**Antibody Recognition of an Aromatic and Acidic Surface on a DUF7710 Domain**

The target is a DUF7710 domain-containing protein from Bacteroidota, and the sequence shown may be only one of its domains. The site sets an antibody two chemical problems at once. One part, built from a helix and nearby loops, offers phenylalanines beside basic side chains and small residues. The other is a strand of alternating histidine and tyrosine that runs into a loop rich in aspartate. A binder must cover greasy and aromatic surface while also answering concentrated negative charge. The structures and the verdicts on binding both come from computed models, not from laboratory measurement.

Target: MTEVWVFHGAGGRFTSGVFSTQAQAEVFINRYRLTGILTKYPVDSSAYDWAIQEKLFTPTKPAHYEAGFIQRFTTASQEHYHYDPDDLG

Starting antibody, HC and LC variable domains: VH: EVKLVESGEGLVKPGGSLKLSCAASGFDFDDYFMSWVRQTPEKRLDWVAYIEDEPEVKYYADTVKGRFTISRDNARNTLYLQMSSLKSEDTAMYYCTRGLGKDYPHTFGVWGTGTTVTVSS VL: DIVMTQSQKFMSTSVGDRVSVTCKASQNVSSRVAWYQQKSGQSPKVVIYSASTRQSGVPDRFTGSGSGTDFTLTISNVQSEDLAEYFCHQDHSNPPTFGGGTKLEIK

Modelled complex:
């Protein structure tokens, strides 16, 4: 397994589900009519390291090497999808 | 009043460069994702690029990747688009846009008045 | 990229009528569709997001419906000020993409 799908629900402080496939994540999301973001993550790699490896981010400033920056690093270049529940009416 | 005002309109030849600016007021600029959206002479809307509230996090349409750079100055409440290697298909009205918030960063709830870029021989 | 198709390029209607503008996504976009109204000489403005949620200040005669791939903007009791072009838009996945637009004409 080289990647996982991580669902973070709207209003949640923490991730509420980790799935091996987008399809399995969508079963959960649709079953409970959830709002949130599903993001694909590489296994055993940080978002920071992954983005550098994929040439989606290039550190150019001293701040880019500091712990505070690295520990909060995320990127919209990771494959992700936004979900809203269906309207029943 | 929430307001976005673009500037930097121009007529340039193919291969030329131009920098667009967008002055933001009436909201906490550094809390929002910002985007550039363009409207061609045929009225087609094309998303160009967005930048997250973290200025190092950016994303580009494939058609502009490598030629355009989006940036922001949160201290000055200003969004930028540096355009280079311009092509005739880049001719459009360029809009600065703001998302609705973190749950809808690409629902463009605030639009500027637009600034015109014309790329012509 | 997800293609948003508005097969009706022009629609003509009368004040007081009900009109529906349709939009089809090339793949499932959940309910992550917005509708934008653009009047002549003006910037677009969002009227509906999340398929069916009205933006603040938008009259309740504007309703959005659909999920997955088929979406509809319905305007009941059409008013003369509803003369505009209407664009659907998905923000389910990057890049966010717009439909080609539907121009509504009022007789």
């Amino acid at each position: 397994m080289t990647e996982v799908w991580v669902f973070h629900g709207a209003g949640g402080r923490f991730t509420s589900g980790v799935f091996s496939t987008q399809a399995q994540a969508e079963v959960f999301i649709n079953r409970y009519r959830l709002t949130g973001i599903l993001t694909k993550y590489p296994v055993d790699s940080s978002a920071y390291d992954w983005a550098i490896q994929e040439k989606l981010f290039t550190p150019t400033k001293p701040a880019h090497y500091e712990a505070g920056f690295i520990q909060r690093f995320t990127t919209a270049s990771q494959e992700h999808y936004h979900y809203d529940p269906d309207d029943l009416g | 009043e929430v307001k976005l005002v673009e500037s930097g309109e121009g007529l340039v030849k193919p291969g030329g460069s131009l920098k667009l600016s967008c002055a933001a007021s009436g909201f906490d600029f550094d809390d929002y994702f910002m985007s550039w959206v363009r409207q061609t002479p045929e009225k087609r809307l094309d998303w160009v690029a967005y930048i997250e509230d973290e200025p190092e996090v950016k994303y580009y349409a494939d058609t502009v990747k490598g030629r355009f750079t989006i940036s922001r100055d949160n201290a000055r409440n200003t969004l930028y688009l540096q355009m280079s290697s311009l092509k005739s298909e880049d001719t459009a009205m360029y809009y600065c846009t703001r998302g609705l918030g973190k749950d809808y960063p690409h629902t463009f709830g605030v639009w500027g008045t637009g600034t015109t870029v014309t790329v012509s021989s | 990229d997800i293609v948003m198709t508005q097969s009706q390029k022009f629609m003509s209607t009368s004040v007081g009528d009900r009109v529906s503008v349709t939009c089809k996504a090339s793949q499932n976009v959940s309910s992550r569709v917005a509708w934008y109204q653009q009047k002549s000489g003006q910037s677009p403005k969002v009227v509906i997001y999340s398929a069916s949620t009205r933006q603040s200040g938008v009259p309740d005669r504007f309703t959005g419906s659909g999920s997955g791939t088929d979406f509809t903007l319905t305007i009941s009791n059409v008013q003369s000020e509803d003369l505009a072009e209407y664009f659907c838009h998905q923000d389910h996945s990057n890049p966010p993409t717009f439909g080609g637009g539907t121009k509504l004409e009022i007789k």

Residues are numbered sequentially along each chain. In the starting model, HC met the loop around target T75, A76 and S77, while LC covered much of the strand and the acidic loop, target Y81 to D87. This design was the first parent. Each variant was compared with the current parent and replaced it only if predicted to bind better.

1. The first substitution was E52H in CDR-H2 of HC. In the parent, E52 made only slight contact with target T75 and A76. The variant was predicted to bind worse, so the parent stayed. No reliable placement of H52 emerged, and such a slight starting contact does not explain the loss.

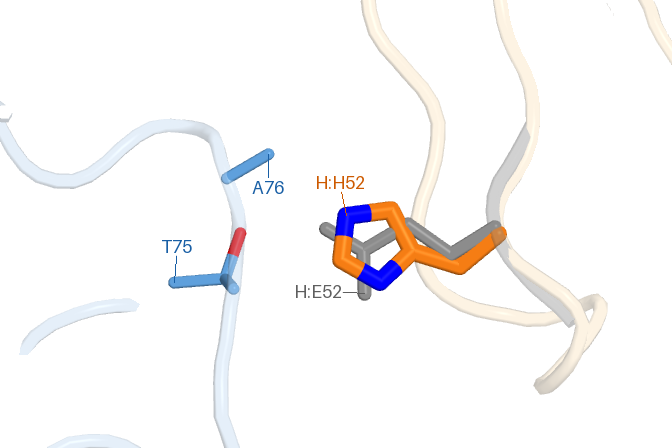
HC E52H near target T75 and A76, with the variant laid onto the parent's pose; the old side chain is gray, the new one orange and the target blue. Throughout, dashed lines are the polar contacts of just the one model drawn; the discussion ignores those that don't recur across predictions.

2. Next came Y104H in CDR-H3 of HC. Y104 packed against target D84 and hydrogen-bonded to it. The variant was predicted to bind worse and was not kept. The model gave no dependable position for H104. A likely reason is that the smaller histidine could not replace both the packing and the hydrogen bond of tyrosine.

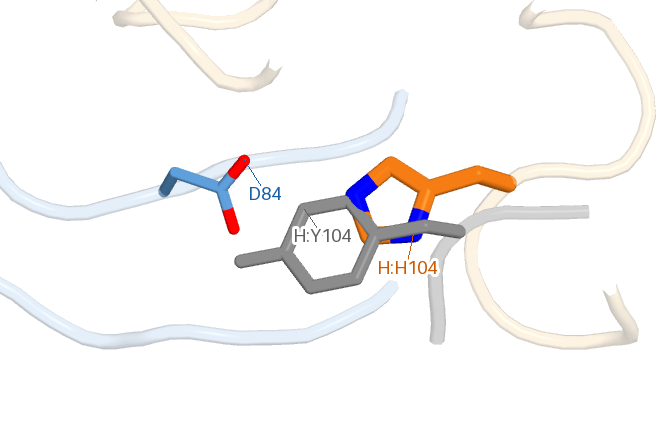
HC Y104H beside target D84.

3. In CDR-L3, LC S93L replaced a small polar residue that packed on target Y81. Predicted binding was essentially unchanged, and the parent was retained. L93 still packed on Y81. Elsewhere, HC E56 gained a hydrogen bond to target H64, LC N94 gained one to H80, and HC Y59 now packed on A76. Perhaps this position tolerates a larger, nonpolar side chain because the contact with Y81 survives.

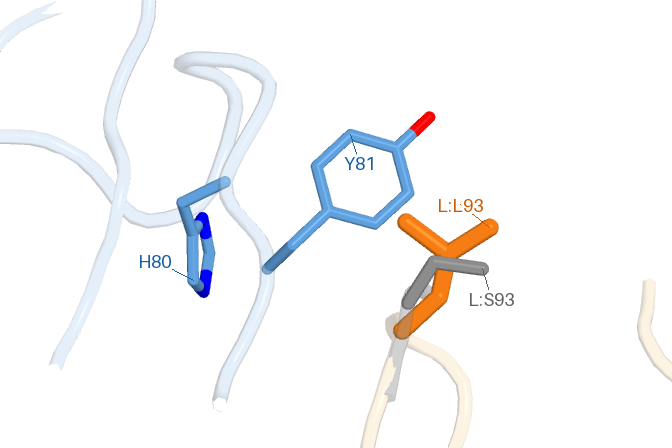
LC S93L near target H80 and Y81.

4. This variant joined HC Y50D + HC V57Y + LC S31N. The two CDR-H2 residues packed on target A76 (Y50) and T75 (V57). In CDR-L1, S31 packed on D84 and its side chain hydrogen-bonded to the backbone of P85. The combination was predicted to bind worse, and the parent stayed. None of the new residues was placed with confidence. Giving up the aromatic ring at HC 50 for a charged side chain may have contributed, but the three effects cannot be separated.

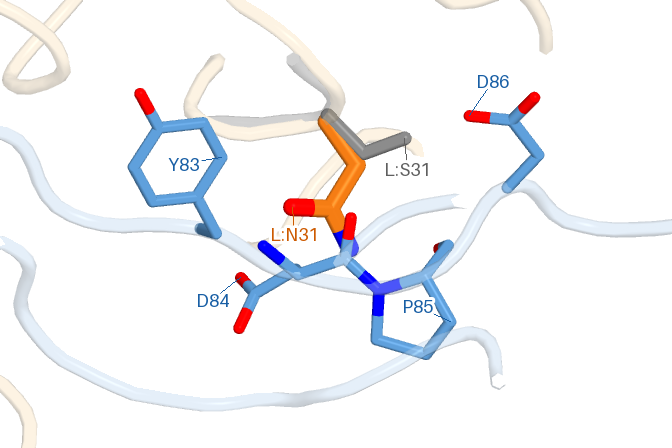
LC S31N near target Y83, D84, P85 and D86, laid onto the parent's pose.

5. HC Y104N + LC S31A altered two residues that met the acidic loop: Y104 through packing and a hydrogen bond to target D84, S31 through packing on D84 and a hydrogen bond to the backbone of P85. The pair was predicted to bind worse and was set aside. Neither new side chain had a trustworthy position. Alanine has no hydroxyl with which to keep the P85 hydrogen bond, a plausible part of the loss, though the pair does not show which change mattered more.

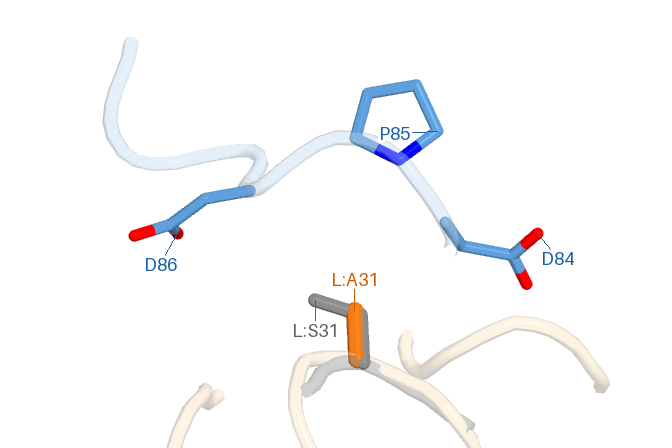
LC S31A near target D84, P85 and D86.

6. HC E56G + HC Y104H + LC S93F came next. E56, in CDR-H2, formed a salt bridge with target K61 and packed on H64; Y104 engaged D84, and S93 packed on Y81. The variant was predicted to bind worse, leaving the parent in place. Its contacts could not be read reliably. Y104H had already been predicted to weaken binding alone, so it may account for some of the loss; the shares of E56G and S93F remain unknown.

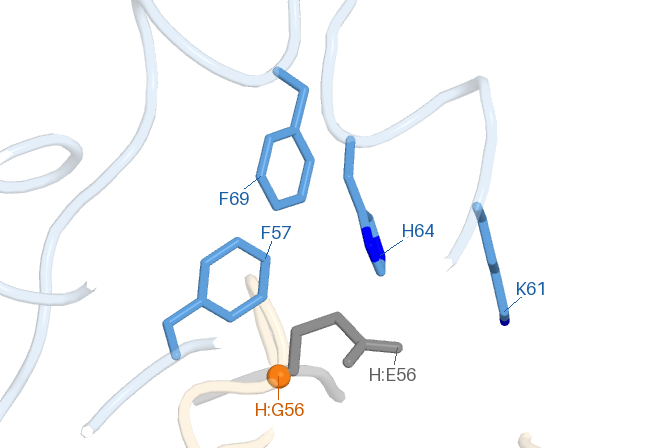
HC E56G near target F57, K61, H64 and F69.

7. HC Y59N, in CDR-H2, replaced a tyrosine that packed on target S77. The prediction hardly moved, and the parent was kept. N59 only grazed S77, and two contacts elsewhere disappeared: the salt bridge of HC E56 with K61 and the packing of LC S52 on D87. Since the smaller side chain cost so little, the tyrosine's contact with S77 probably contributed little.

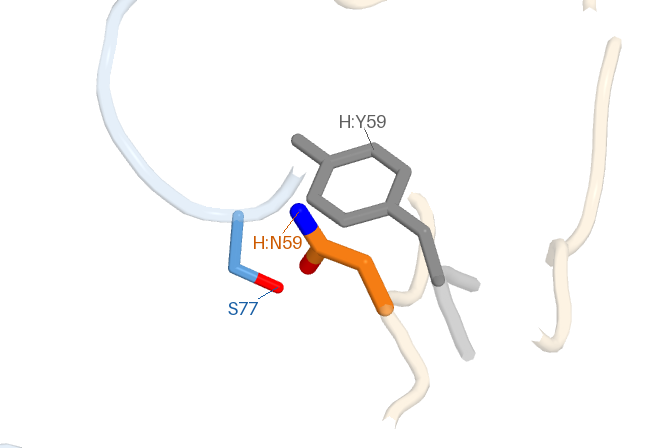
HC Y59N beside target S77.

8. Three LC substitutions followed: S30D + S31R in CDR-L1 and S52I in CDR-L2. S30 packed on target Y83 and hydrogen-bonded to the backbone of D84; S31 met D84 and P85; S52 packed on D87. Together they were predicted to bind worse, and the parent stayed. No confident contacts could be assigned to the new residues. Placing another acid, D30, near D84 may have added repulsion, but the combination does not isolate that effect.

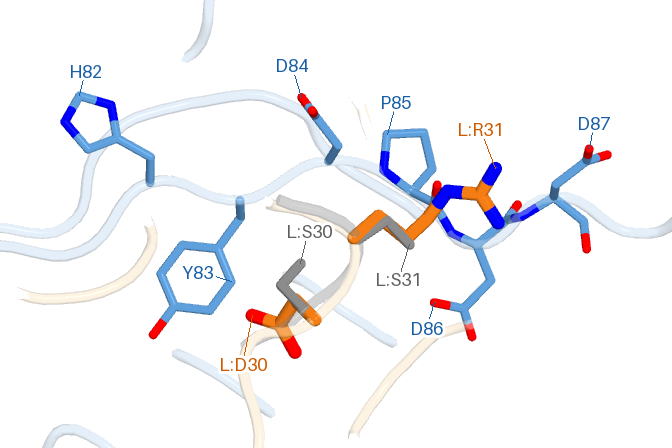
LC S30D and S31R near target H82 through D87, laid onto the parent's pose.

9. In CDR-H3, HC D103T + HC P105W changed a residue that lightly touched target A10 and H82 and another that packed on H82. The pair was predicted to bind worse and was not carried forward. With neither side chain reliably placed, the contacts offer no explanation, and blame cannot be divided between them.

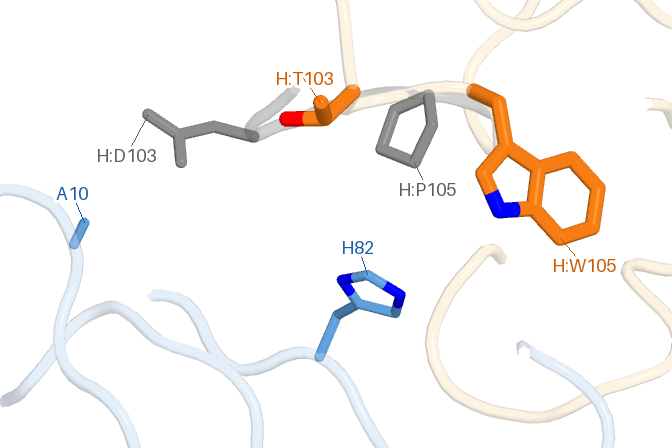
HC D103T and P105W near target A10 and H82, laid onto the parent's pose.

10. HC P55T + LC S52R changed one CDR-H2 and one CDR-L2 residue. P55 had no lasting contact with the target, while S52 packed on D87. The variant was predicted to bind far better and became the new parent. T55 packed on target F69 and F73. R52 kept its packing on D87 and hydrogen-bonded to the backbone of P85 and D86. HC F33 now packed on A76, Y50 hydrogen-bonded to the A76 backbone, and E52 hydrogen-bonded to T75, although E56 lost its packing on H64. Arginine's positive charge suits this acidic loop, but the pair does not apportion the gain.

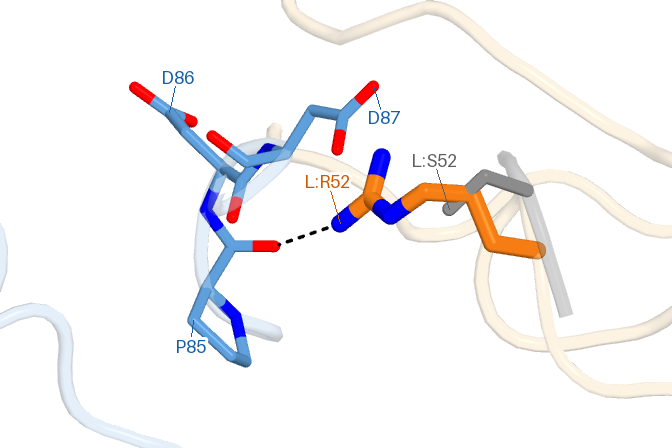
LC S52R near target P85, D86 and D87.

11. HC E54W + HC Y104R was tested on the new parent. E54, in CDR-H2, formed a salt bridge with target R72, and Y104 hydrogen-bonded to D84. The variant was predicted to bind about as well as the parent, which was retained. W54 packed on F69 and R72, R104 formed a salt bridge with D84, and E52 lost its packing on A76. The likeliest reading is a trade: new aromatic and charged contacts offset those given up.

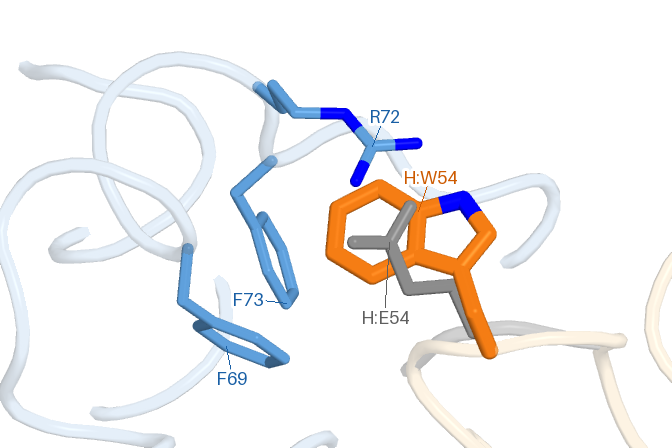
HC E54W near target F69, R72 and F73.

12. LC R52K tested the CDR-L2 arginine alone. R52 packed on target D87 and hydrogen-bonded to the backbone of P85 and D86. The variant was predicted to bind worse, so R52 stayed. K52 still packed on D87, but the backbone hydrogen bonds were gone. Both side chains are positively charged, so the difference probably lies in arginine's greater capacity for hydrogen bonding.

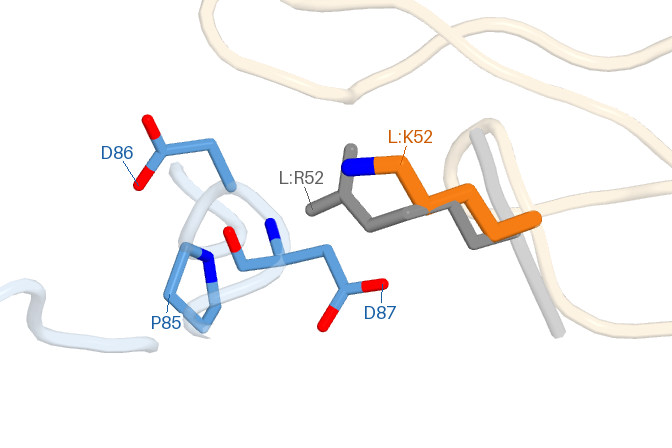
LC R52K near target P85, D86 and D87.

13. HC Y104F + LC R32S changed two residues facing target D84. Y104 hydrogen-bonded to D84; R32, in CDR-L1, formed a salt bridge with it and packed on H82, Y83 and D84. This variant was predicted to bind far worse and was rejected. The new side chains had no reliable placement. Phenylalanine lacks tyrosine's hydroxyl and serine lacks arginine's charge, so both polar links to D84 were probably weakened, in unknown proportion.

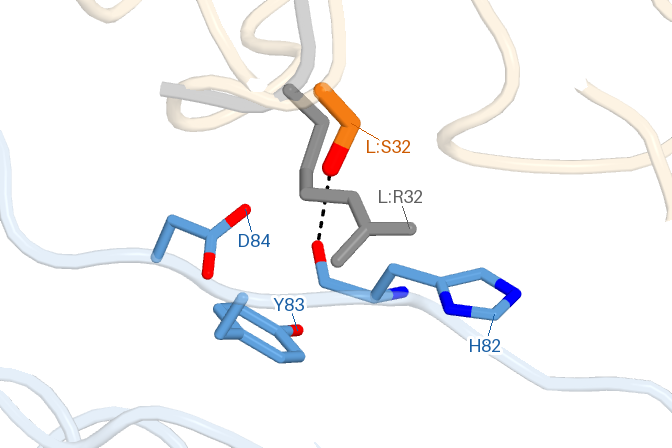
LC R32S near target H82, Y83 and D84.

14. HC P105Y, in CDR-H3, replaced a proline that now only brushed target H82. The variant was predicted to bind better and became the parent. Y105 packed on H82 and hydrogen-bonded to H80. Tyrosine probably suits this histidine-bearing strand because it supplies both an aromatic ring and a polar hydroxyl.

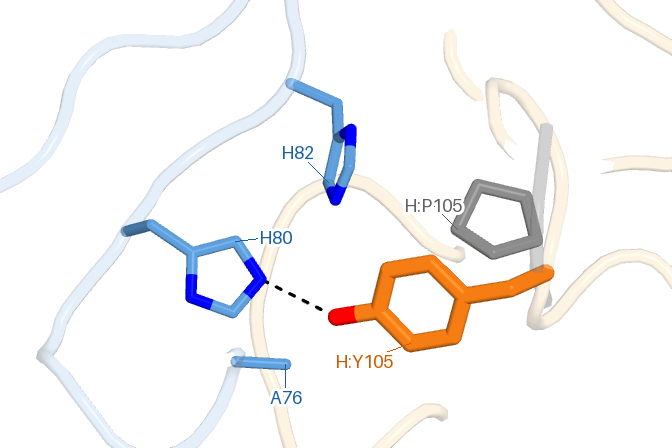
HC P105Y near target A76, H80 and H82.

15. HC Y50F + HC Y59T + LC S93R spanned CDR-H2 and CDR-L3. Y50 packed on target A76 and hydrogen-bonded to its backbone, Y59 lightly touched S77, and S93 packed on Y81. The combination was predicted to bind better and was carried forward. F50 still packed on A76, T59 still touched S77 lightly, and R93 packed on Y81. Meanwhile, HC V57 lost its packing on L56 and LC R52 its salt bridge with D87. The listed contacts do not explain the improvement, nor which substitution produced it.

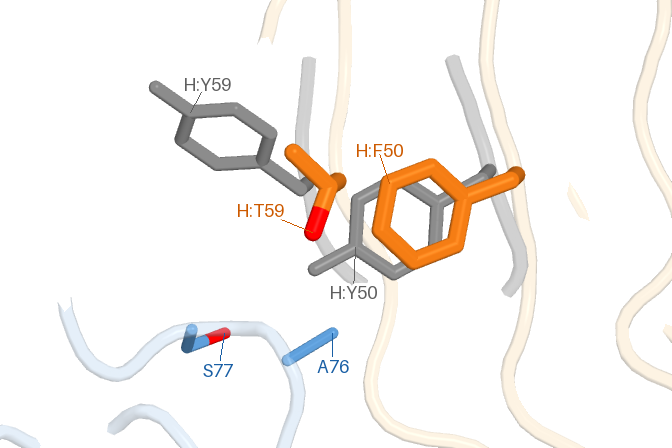
HC Y50F and Y59T near target A76 and S77.

16. HC F33L + LC S31R paired a CDR-H1 change with one in CDR-L1. F33 packed on target A76; S31 packed on D84 and hydrogen-bonded to the P85 backbone. The variant was predicted to bind far worse, so the parent stood. L33 barely reached A76. R31 kept the serine's contacts and added a salt bridge with D87, while HC T59 gained a hydrogen bond to S77. Yet Y104 lost its packing on D84, LC R32 its packing on Y83, and LC R52 its hydrogen bond to the P85 backbone. These losses may outweigh the new salt bridge, but the pair does not reveal which substitution caused them.

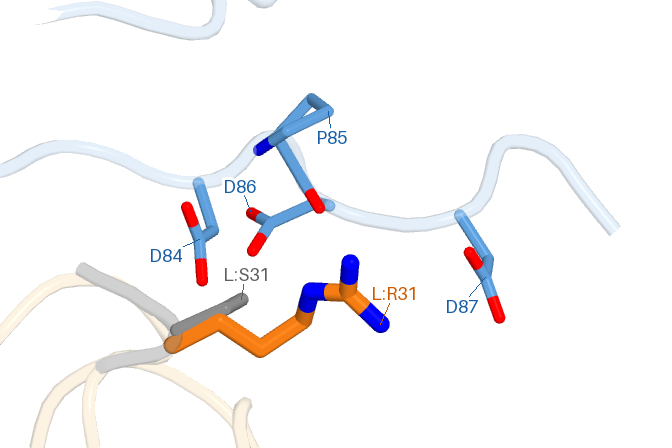
LC S31R near target D84, P85, D86 and D87.

The best design overall was the parent established by variant 15. It carried HC Y50F, P55T, Y59T and P105Y with LC S52R and S93R, and was predicted to bind far better than the starting antibody.

Final antibody, HC and LC variable domains: VH: EVKLVESGEGLVKPGGSLKLSCAASGFDFDDYFMSWVRQTPEKRLDWVAFIEDETEVKTYADTVKGRFTISRDNARNTLYLQMSSLKSEDTAMYYCTRGLGKDYYHTFGVWGTGTTVTVSS VL: DIVMTQSQKFMSTSVGDRVSVTCKASQNVSSRVAWYQQKSGQSPKVVIYSARTRQSGVPDRFTGSGSGTDFTLTISNVQSEDLAEYFCHQDHRNPPTFGGGTKLEIK

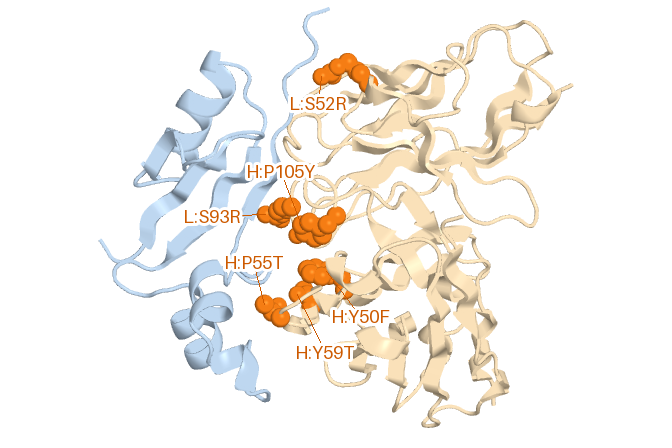
The whole final complex, with the target pale blue, the antibody pale orange and the side chains that differ from the start shown as orange spheres.

For this target, the predictions favor a binder that answers the acidic loop with positive charge and hydrogen bonds while placing aromatic side chains against the strand and the neighboring loop. At LC 52, arginine is the clearest choice: lysine alone was predicted to be worse. LC R32 makes a salt bridge with D84 and is best retained, though its replacement was tested only beside Y104F. LC S30 and S31 also serve this loop through small hydroxyl side chains; every change there came in a losing combination, so their individual importance is unsettled.

At HC 104, tyrosine is favored over histidine, while arginine was tolerated alongside E54W. At HC 105, tyrosine is favored over proline for meeting H80 and H82. Aromatic residues at HC 33 and HC 50 suit A76, although neither position was tested alone. HC T55 reaches the phenylalanines, but its own contribution was never separated from that of LC R52. HC E52 is worth keeping, since histidine there was predicted to be worse.

HC 59 and LC 93 appear more permissive: asparagine and leucine, respectively, changed little when tested alone. What the predictions advise against is losing the polar contacts to D84 and the P85 backbone, or assuming that one added salt bridge will compensate for contacts lost elsewhere.